The surface covered by this nanobody spans strands, helices and loops of its target, a NIPSNAP domain-containing protein from Actinomycetota. All structures and binding changes here are computed predictions, not observations.

Target: MLEMGFFRVREAKVDDLRSWMKEIEDREGEVLETFRNEGTRHERAFLLEGSDGPVLVYVMEVDDPEKARRAYADSKLPIDAEHRRVMGEVLVGGAEAEELLNISARRER

Starting nanobody: QVQLQESGGGLVQPGGSLRLSCAASGSTSSINNMGWYRQAPGKQRELVAAISISGIIDYADSVKGRFTISRDNAKNTVYLQMNSLKPEDTAVYYCTAFDVTSGRQYWGQGTQVTVSS

Predicted complex (target, then binder):
Amino acid sequence: MLEMGFFRVREAKVDDLRSWMKEIEDREGEVLETFRNEGTRHERAFLLEGSDGPVLVYVMEVDDPEKARRAYADSKLPIDAEHRRVMGEVLVGGAEAEELLNISARRER
Amino acid sequence: QVQLQESGGGLVQPGGSLRLSCAASGSTSSINNMGWYRQAPGKQRELVAAISISGIIDYADSVKGRFTISRDNAKNTVYLQMNSLKPEDTAVYYCTAFDVTSGRQYWGQGTQVTVSS
Repeated sequence: MLEMGFFRVREAKVDDLRSWMKEIEDREGEVLETFRNEGTRHERAFLLEGSDGPVLVYVMEVDDPEKARRAYADSKLPIDAEHRRVMGEVLVGGAEAEELLNISARRER
Repeated sequence: QVQLQESGGGLVQPGGSLRLSCAASGSTSSINNMGWYRQAPGKQRELVAAISISGIIDYADSVKGRFTISRDNAKNTVYLQMNSLKPEDTAVYYCTAFDVTSGRQYWGQGTQVTVSS
């Protein structure tokens, strides 16, 4: 299942966000352990420049979104604790986005 | 679930002051950012001020030097001191809180601030 997250970034913290993203990319082994715990298959993050300031967009492929959220919230892995702390400093809050379409190739009734 | 209770809005003359308060209650353990947005009629909602649990502060350029945000972490309460108010500050002011772990944004019902002679 694809999950999306939209977050407003503190303008003064954009470079800190970039540095953190590069650091976690260099720590891939720890990220993969987080992925196993969450049931995450793929994660991408984008920084958009908007008229109301920068927006961080997450795209994640997860097996079960609710289980992934609980696993992340409960995680004691150092990288996940660091991620929560960094996001708390760099994010101002959520950004609004309207989902206009959601179609999956697999349909079961 | 988080509830936000706002207070302190009202009518004031240009050059006057108001102090807004907002208390968060409920499941607040992961609330990292609190702040204020405002929306004037016919305009998009805009950030006024935000403060993180560690004290990182953001202001809109239009309010810098006139507004001061502060936070009492023990009470889960955020304050906005608004000085040197202008007619352009007239809006509904919304308290907001962001849970960084869940990614959820919570909103108050809004309090009207009217700056008029």

Numbering is sequential along each chain. Each mutant is built on and compared with the reference, the best design so far.

## Mutant 1

Q: What happens with glutamine in place of Ser52 and phenylalanine in place of Ile56 (both CDR2), plus serine in place of Gly103 (CDR3)?

A: Predicted binding is much weaker. Originally, Ile56 rests against target Arg10 and Glu89, Ser52 grazes Arg10 and Gly88, and Gly103 grazes Phe7. The mutant cannot be placed reliably, leaving the cause unknown.

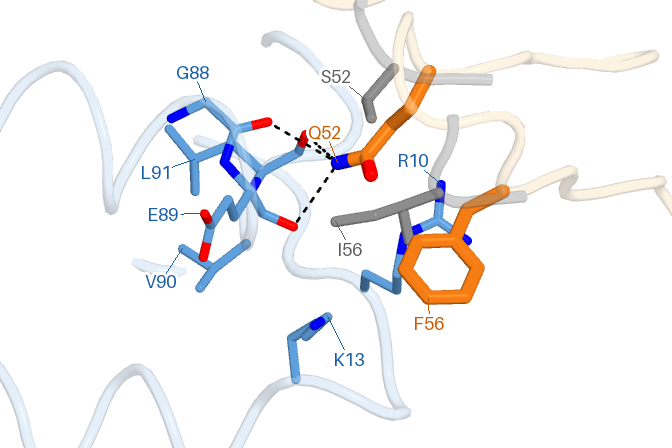
Gln52 and Phe56 near target Arg10 and Glu89, with old side chains gray, new ones orange and target residues blue. In every panel, a dashed line is a polar contact in that particular model; some don't hold up in repeat predictions, and the text doesn't count them.

## Mutant 2

Q: What about phenylalanine in place of Ser52?

A: It is predicted to weaken binding. The ring lies against target Arg10 and Val92, but binder Asn33 (CDR1) trades hydrogen bonds to Arg10 and the Gly88 and Leu91 backbone for bonding to the Val92 backbone. That rearrangement may outweigh the added packing.

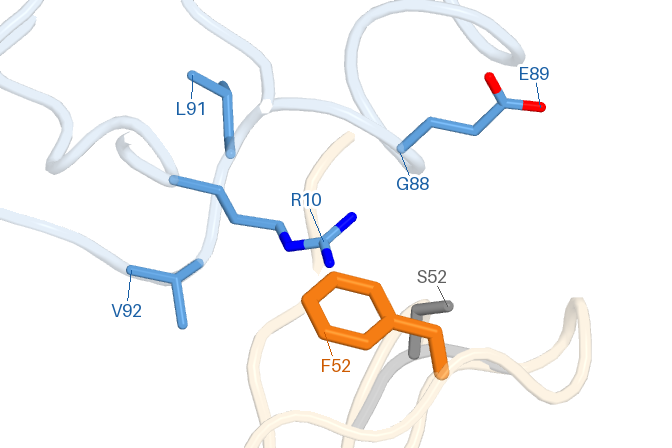
Phenylalanine in place of Ser52, near target Arg10 and Val92.

## Mutant 3

Q: How does alanine in place of Ile56 fare?

A: It is predicted to be neutral. Alanine still touches target Arg10 but loses Glu89, suggesting that isoleucine's bulk contributes little.

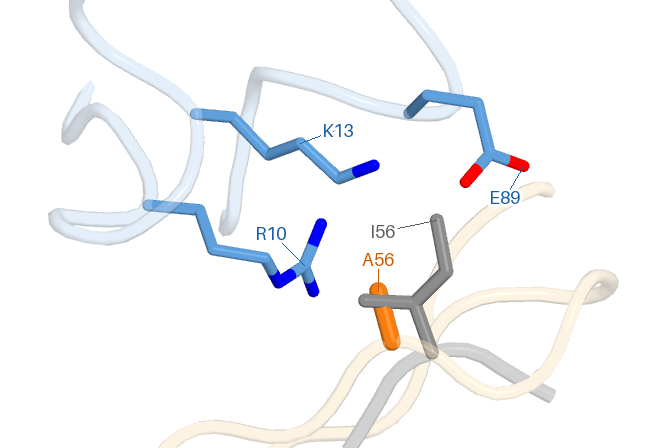
Alanine in place of Ile56, near target Arg10 and Glu89.

## Mutant 4

Q: What follows from tyrosine in place of Ser52, glutamate in place of Ile56 and serine in place of Gln105 (CDR3)?

A: Predicted binding is stronger, and this becomes the reference. Tyr52 lies against target Arg10, while Glu56 replaces nonpolar contact with salt bridges to Arg10 and Lys13. Ser105 loses target Gly93 but keeps the hydrogen bond to Gly94's backbone. Binder Asn33 now bonds to the target backbone at Leu91 and Val92. Charge pairing plausibly helps, though the mutations' shares are not separated.

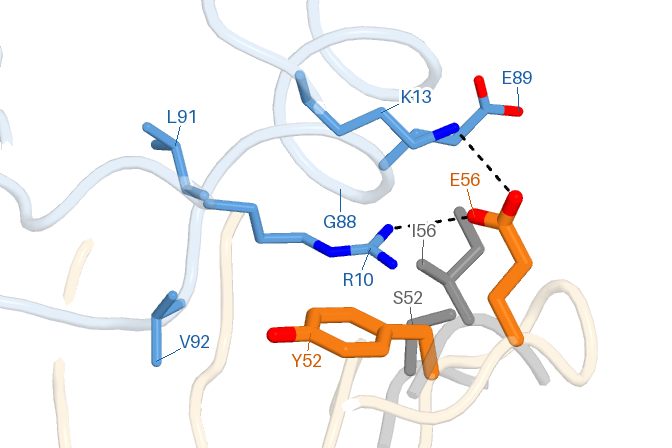
Tyr52 and Glu56 near target Arg10 and Lys13.

## Mutant 5

Q: What about glutamate in place of Asp58 (CDR2), with arginine in place of Thr101 and aspartate in place of Gly103 (both CDR3)?

A: This is a far poorer predicted binder. Glu58 preserves the salt bridge to target Arg10, and Asp103 meets Phe7. Arg101 pairs with target Asp74 but brings positive charge near Arg84, which threonine packed against. Binder Val100 also loses target Met87 and Gly88. Repulsion and displacement may both contribute.

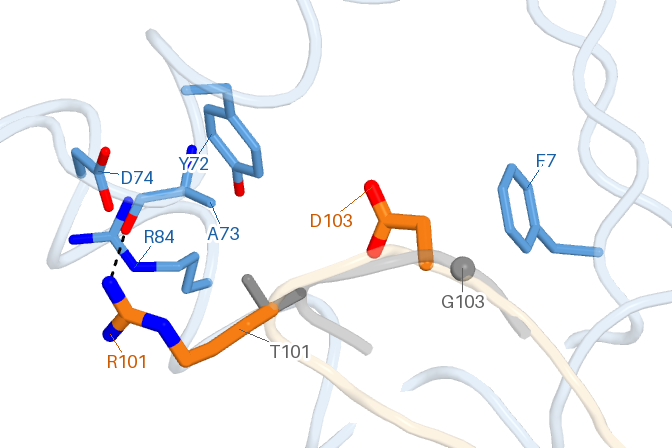
Arg101 and Asp103 with target Phe7, Asp74 and Arg84.

## Mutant 6

Q: What does asparagine in place of Asp58 do?

A: It is expected to hurt greatly. The salt bridge to target Arg10 disappears, with no lasting contact instead. Asparagine is similar in size, so the missing charge is the likely cause.

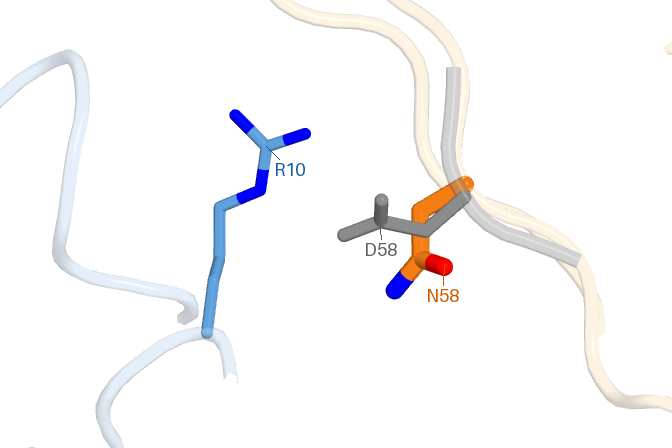
Asparagine in place of Asp58, near target Arg10.

## Mutant 7

Q: What comes of threonine in place of Ser30 (CDR1), serine in place of Tyr52 and isoleucine in place of Glu56?

A: Predicted binding is weaker. Position 30 makes no stable contact either way. The reversions give up tyrosine's packing on target Arg10 and the salt bridges from position 56, which Ile56's contact with Arg10 and Glu89 apparently cannot replace.

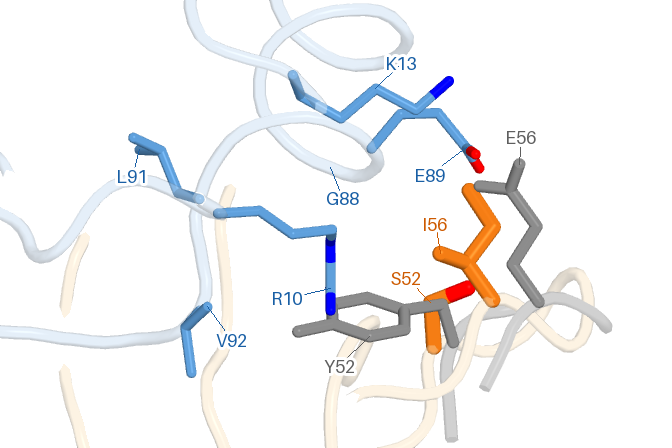
Ser52 and Ile56 near target Arg10, Lys13 and Glu89.

## Mutant 8

Q: And tyrosine in place of Asp58?

A: It is predicted to be strongly deleterious. The uncharged ring loses the salt bridge to target Arg10 and finds no stable partner, again pointing to charge. Binder Arg104 also approaches the like-charged target Arg69.

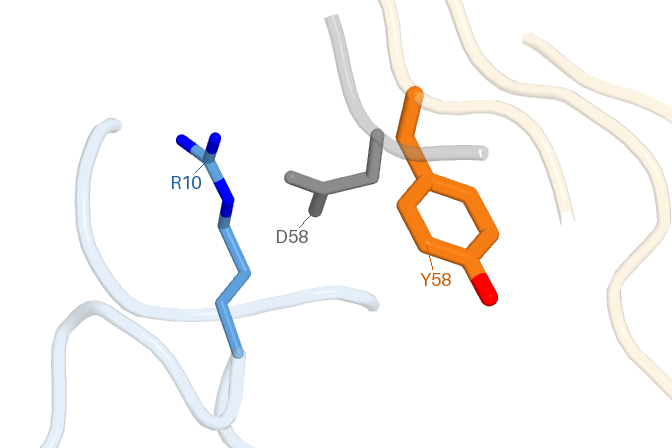
Tyrosine in place of binder Asp58, near target Arg10.

## Mutant 9

Q: What about tryptophan in place of Asn32 (CDR1), asparagine in place of Asp58 and serine in place of Gly103?

A: Predicted binding is far weaker. Ser103 meets target Phe7, but position 32 loses Gly88, position 58 loses Arg10, and Glu56 loses Lys13. Asn58 alone was already costly in prediction, so the other mutations cannot be judged.

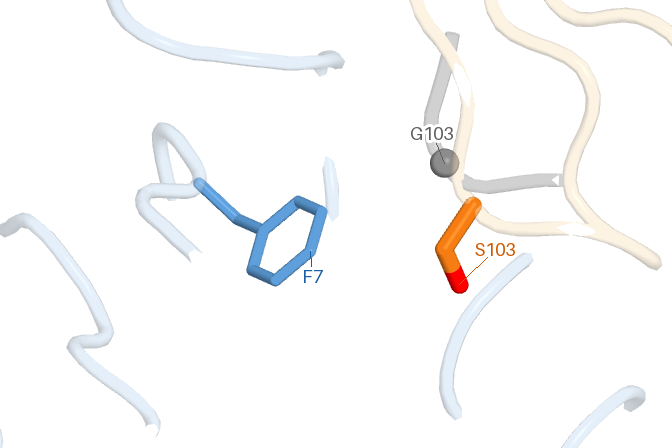
Serine in place of Gly103, near target Phe7.

## Mutant 10

Q: How does alanine in place of Tyr52 fare?

A: It is predicted to weaken binding sharply. Alanine scarcely reaches target Arg10, and binder Phe98 (CDR3) loses target Val92. The ring probably supplies packing that a methyl group cannot.

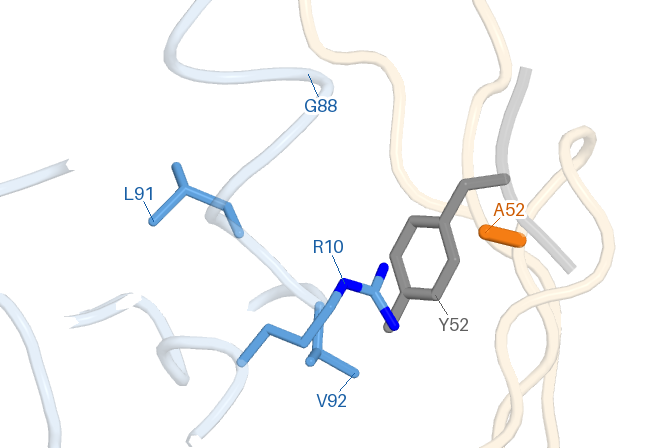
Alanine in place of Tyr52, near target Arg10 and Val92.

## Mutant 11

Q: What about glutamine in place of Tyr52?

A: This is a much poorer predicted binder. Glutamine, like tyrosine, rests against target Arg10, so the contacts alone do not explain the drop.

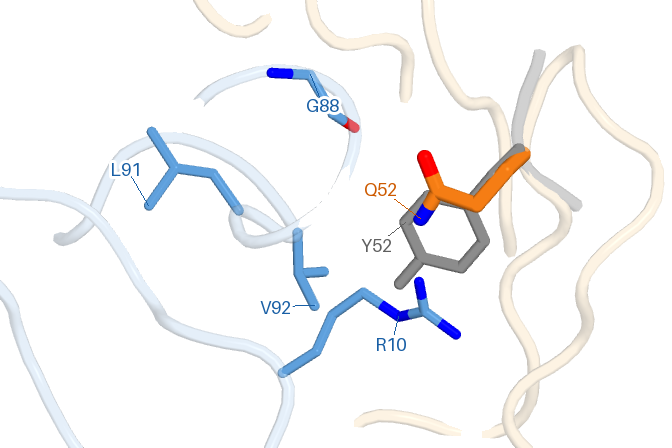
Glutamine in place of Tyr52, near target Arg10.

## Mutant 12

Q: And leucine in place of Tyr52?

A: It is expected to hurt greatly. Leucine keeps contact with target Arg10 and adds Glu89, so contact alone seems insufficient. A flat ring may suit arginine's planar, charged end better, although phenylalanine was unfavorable in the starting design.

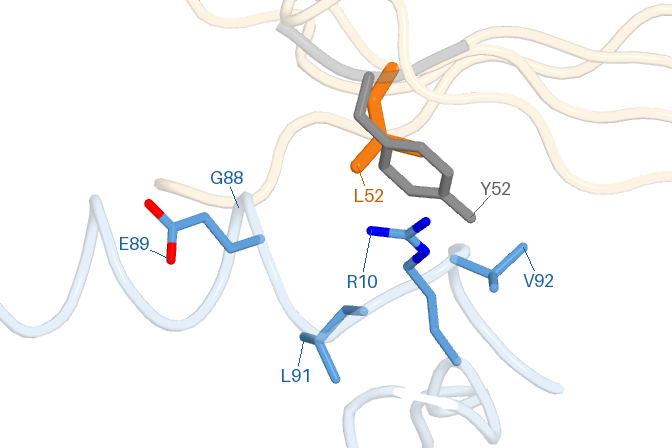
Leucine in place of Tyr52, near target Arg10 and Glu89.

## Mutant 13

Q: What happens with arginine in place of Asn33, leucine in place of Tyr52 and histidine in place of Asp58?

A: Predicted binding is much weaker. No reliable complex emerges, so new contacts are unknown. The mutations replace both the residue bonded to the backbone of target Leu91 and Val92 and partners of Arg10.

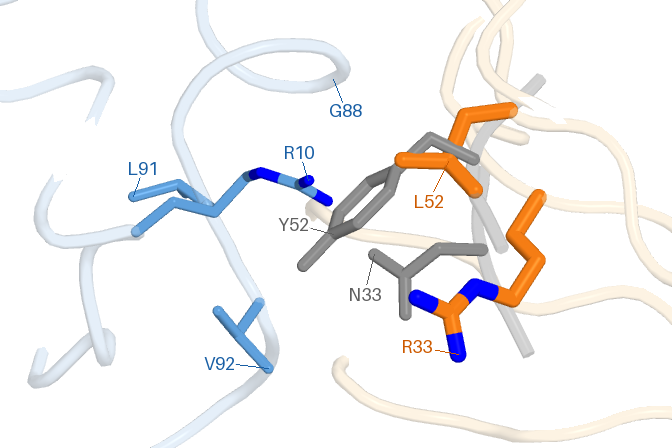
Arg33 and Leu52 near target Arg10, Leu91 and Val92.

## Mutant 14

Q: What does tryptophan in place of Val100 (CDR3) do?

A: It is predicted to be beneficial, and this becomes the reference. Valine touched target Met87 and Gly88. Tryptophan reaches target Phe7, Tyr58, Tyr72, His83, Arg84, Met87 and Leu91, and hydrogen-bonds to Tyr72. Binder Thr101's backbone also bonds to target Arg69. The large ring appears to fill a mostly aromatic and nonpolar pocket.

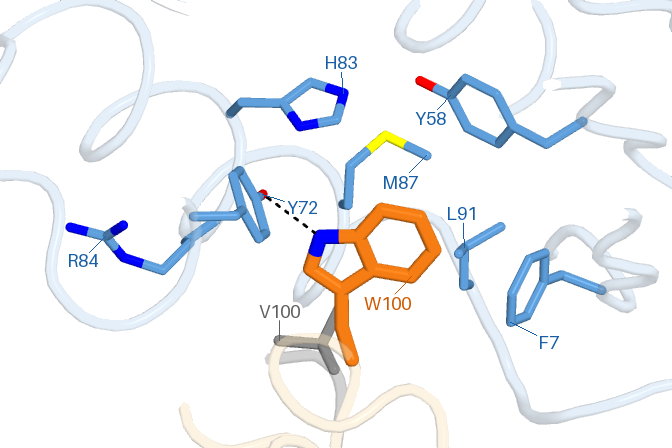
Tryptophan in place of Val100, among target Phe7, Tyr58, Tyr72 and Met87.

## Mutant 15

Q: What about histidine in place of Asn33?

A: Predicted binding is far weaker. Histidine keeps the hydrogen bonds to the backbone of target Leu91 and Val92. However, binder Glu56 loses packing on target Arg10 and nears the like-charged Glu89, while binder Phe98 loses Val92. The bulkier ring may displace its neighbors.

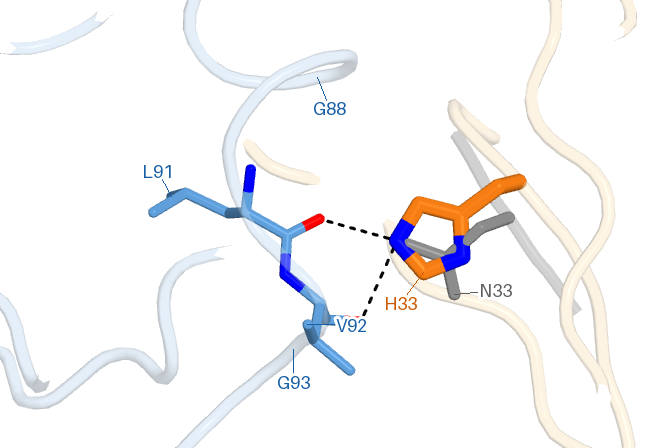
Histidine in place of Asn33, near target Leu91 and Val92.

## Mutant 16

Q: What follows from methionine in place of Gly103?

A: It is predicted to be strongly deleterious. Glycine only brushed target Arg69, whereas methionine presses against Phe7, Met87 and Leu91. Binder Trp100 loses target Phe7 and Tyr58, suggesting that the side chains compete for the pocket.

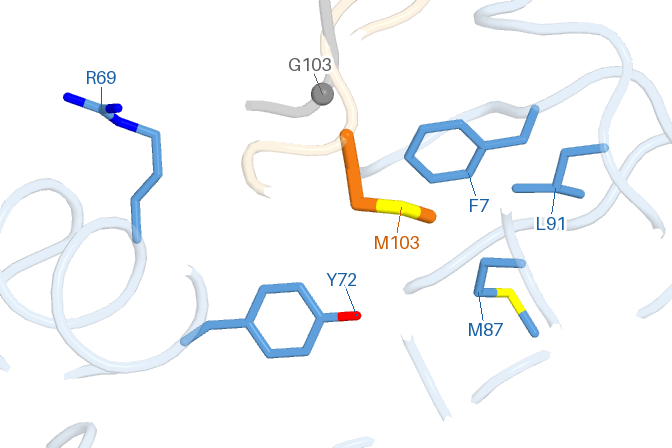
Methionine in place of Gly103, near target Phe7, Met87 and Leu91.

## The final design

Mutant 14 is the best overall, carrying Tyr52, Glu56, Trp100 and Ser105. Its interface is confidently modelled, and it is a far better predicted binder than the starting nanobody.

Final nanobody: QVQLQESGGGLVQPGGSLRLSCAASGSTSSINNMGWYRQAPGKQRELVAAIYISGEIDYADSVKGRFTISRDNAKNTVYLQMNSLKPEDTAVYYCTAFDWTSGRSYWGQGTQVTVSS

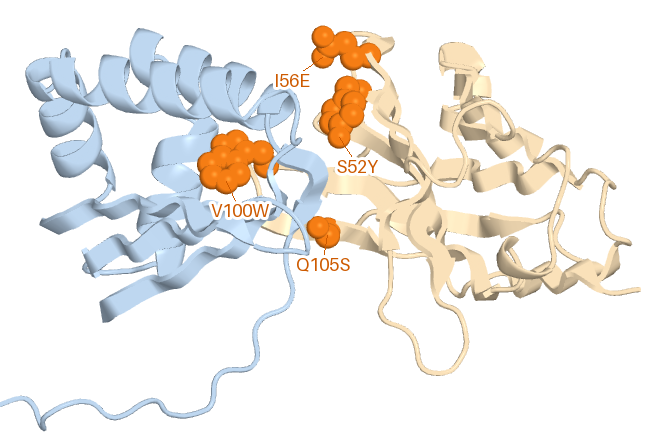
The final complex, with the target pale blue, the binder pale orange and side chains that differ from the start as orange spheres.

## What this target wants

Around target Arg10 and Lys13, the predictions favor acidic side chains at binder positions 58 and, less certainly, 56, with tyrosine at 52. In the pocket lined by target Phe7, Tyr58, Tyr72 and Met87, they favor tryptophan at binder position 100.

Along the target strand from Leu91 to Gly94, the favored design uses compact, polar Asn33 and Ser105 to bond to the backbone, and aromatic Phe98 to pack. Its framework adds Leu47 against target Val92 and Arg45 paired with target Glu96, though neither these positions nor 98 was varied.

The predictions argue against losing the charge at binder position 58, replacing Tyr52 with a nonaromatic residue, enlarging Asn33, or crowding Trp100 from position 103. Positive charge near target Arg84 is also suspect, but was tried only alongside other mutations.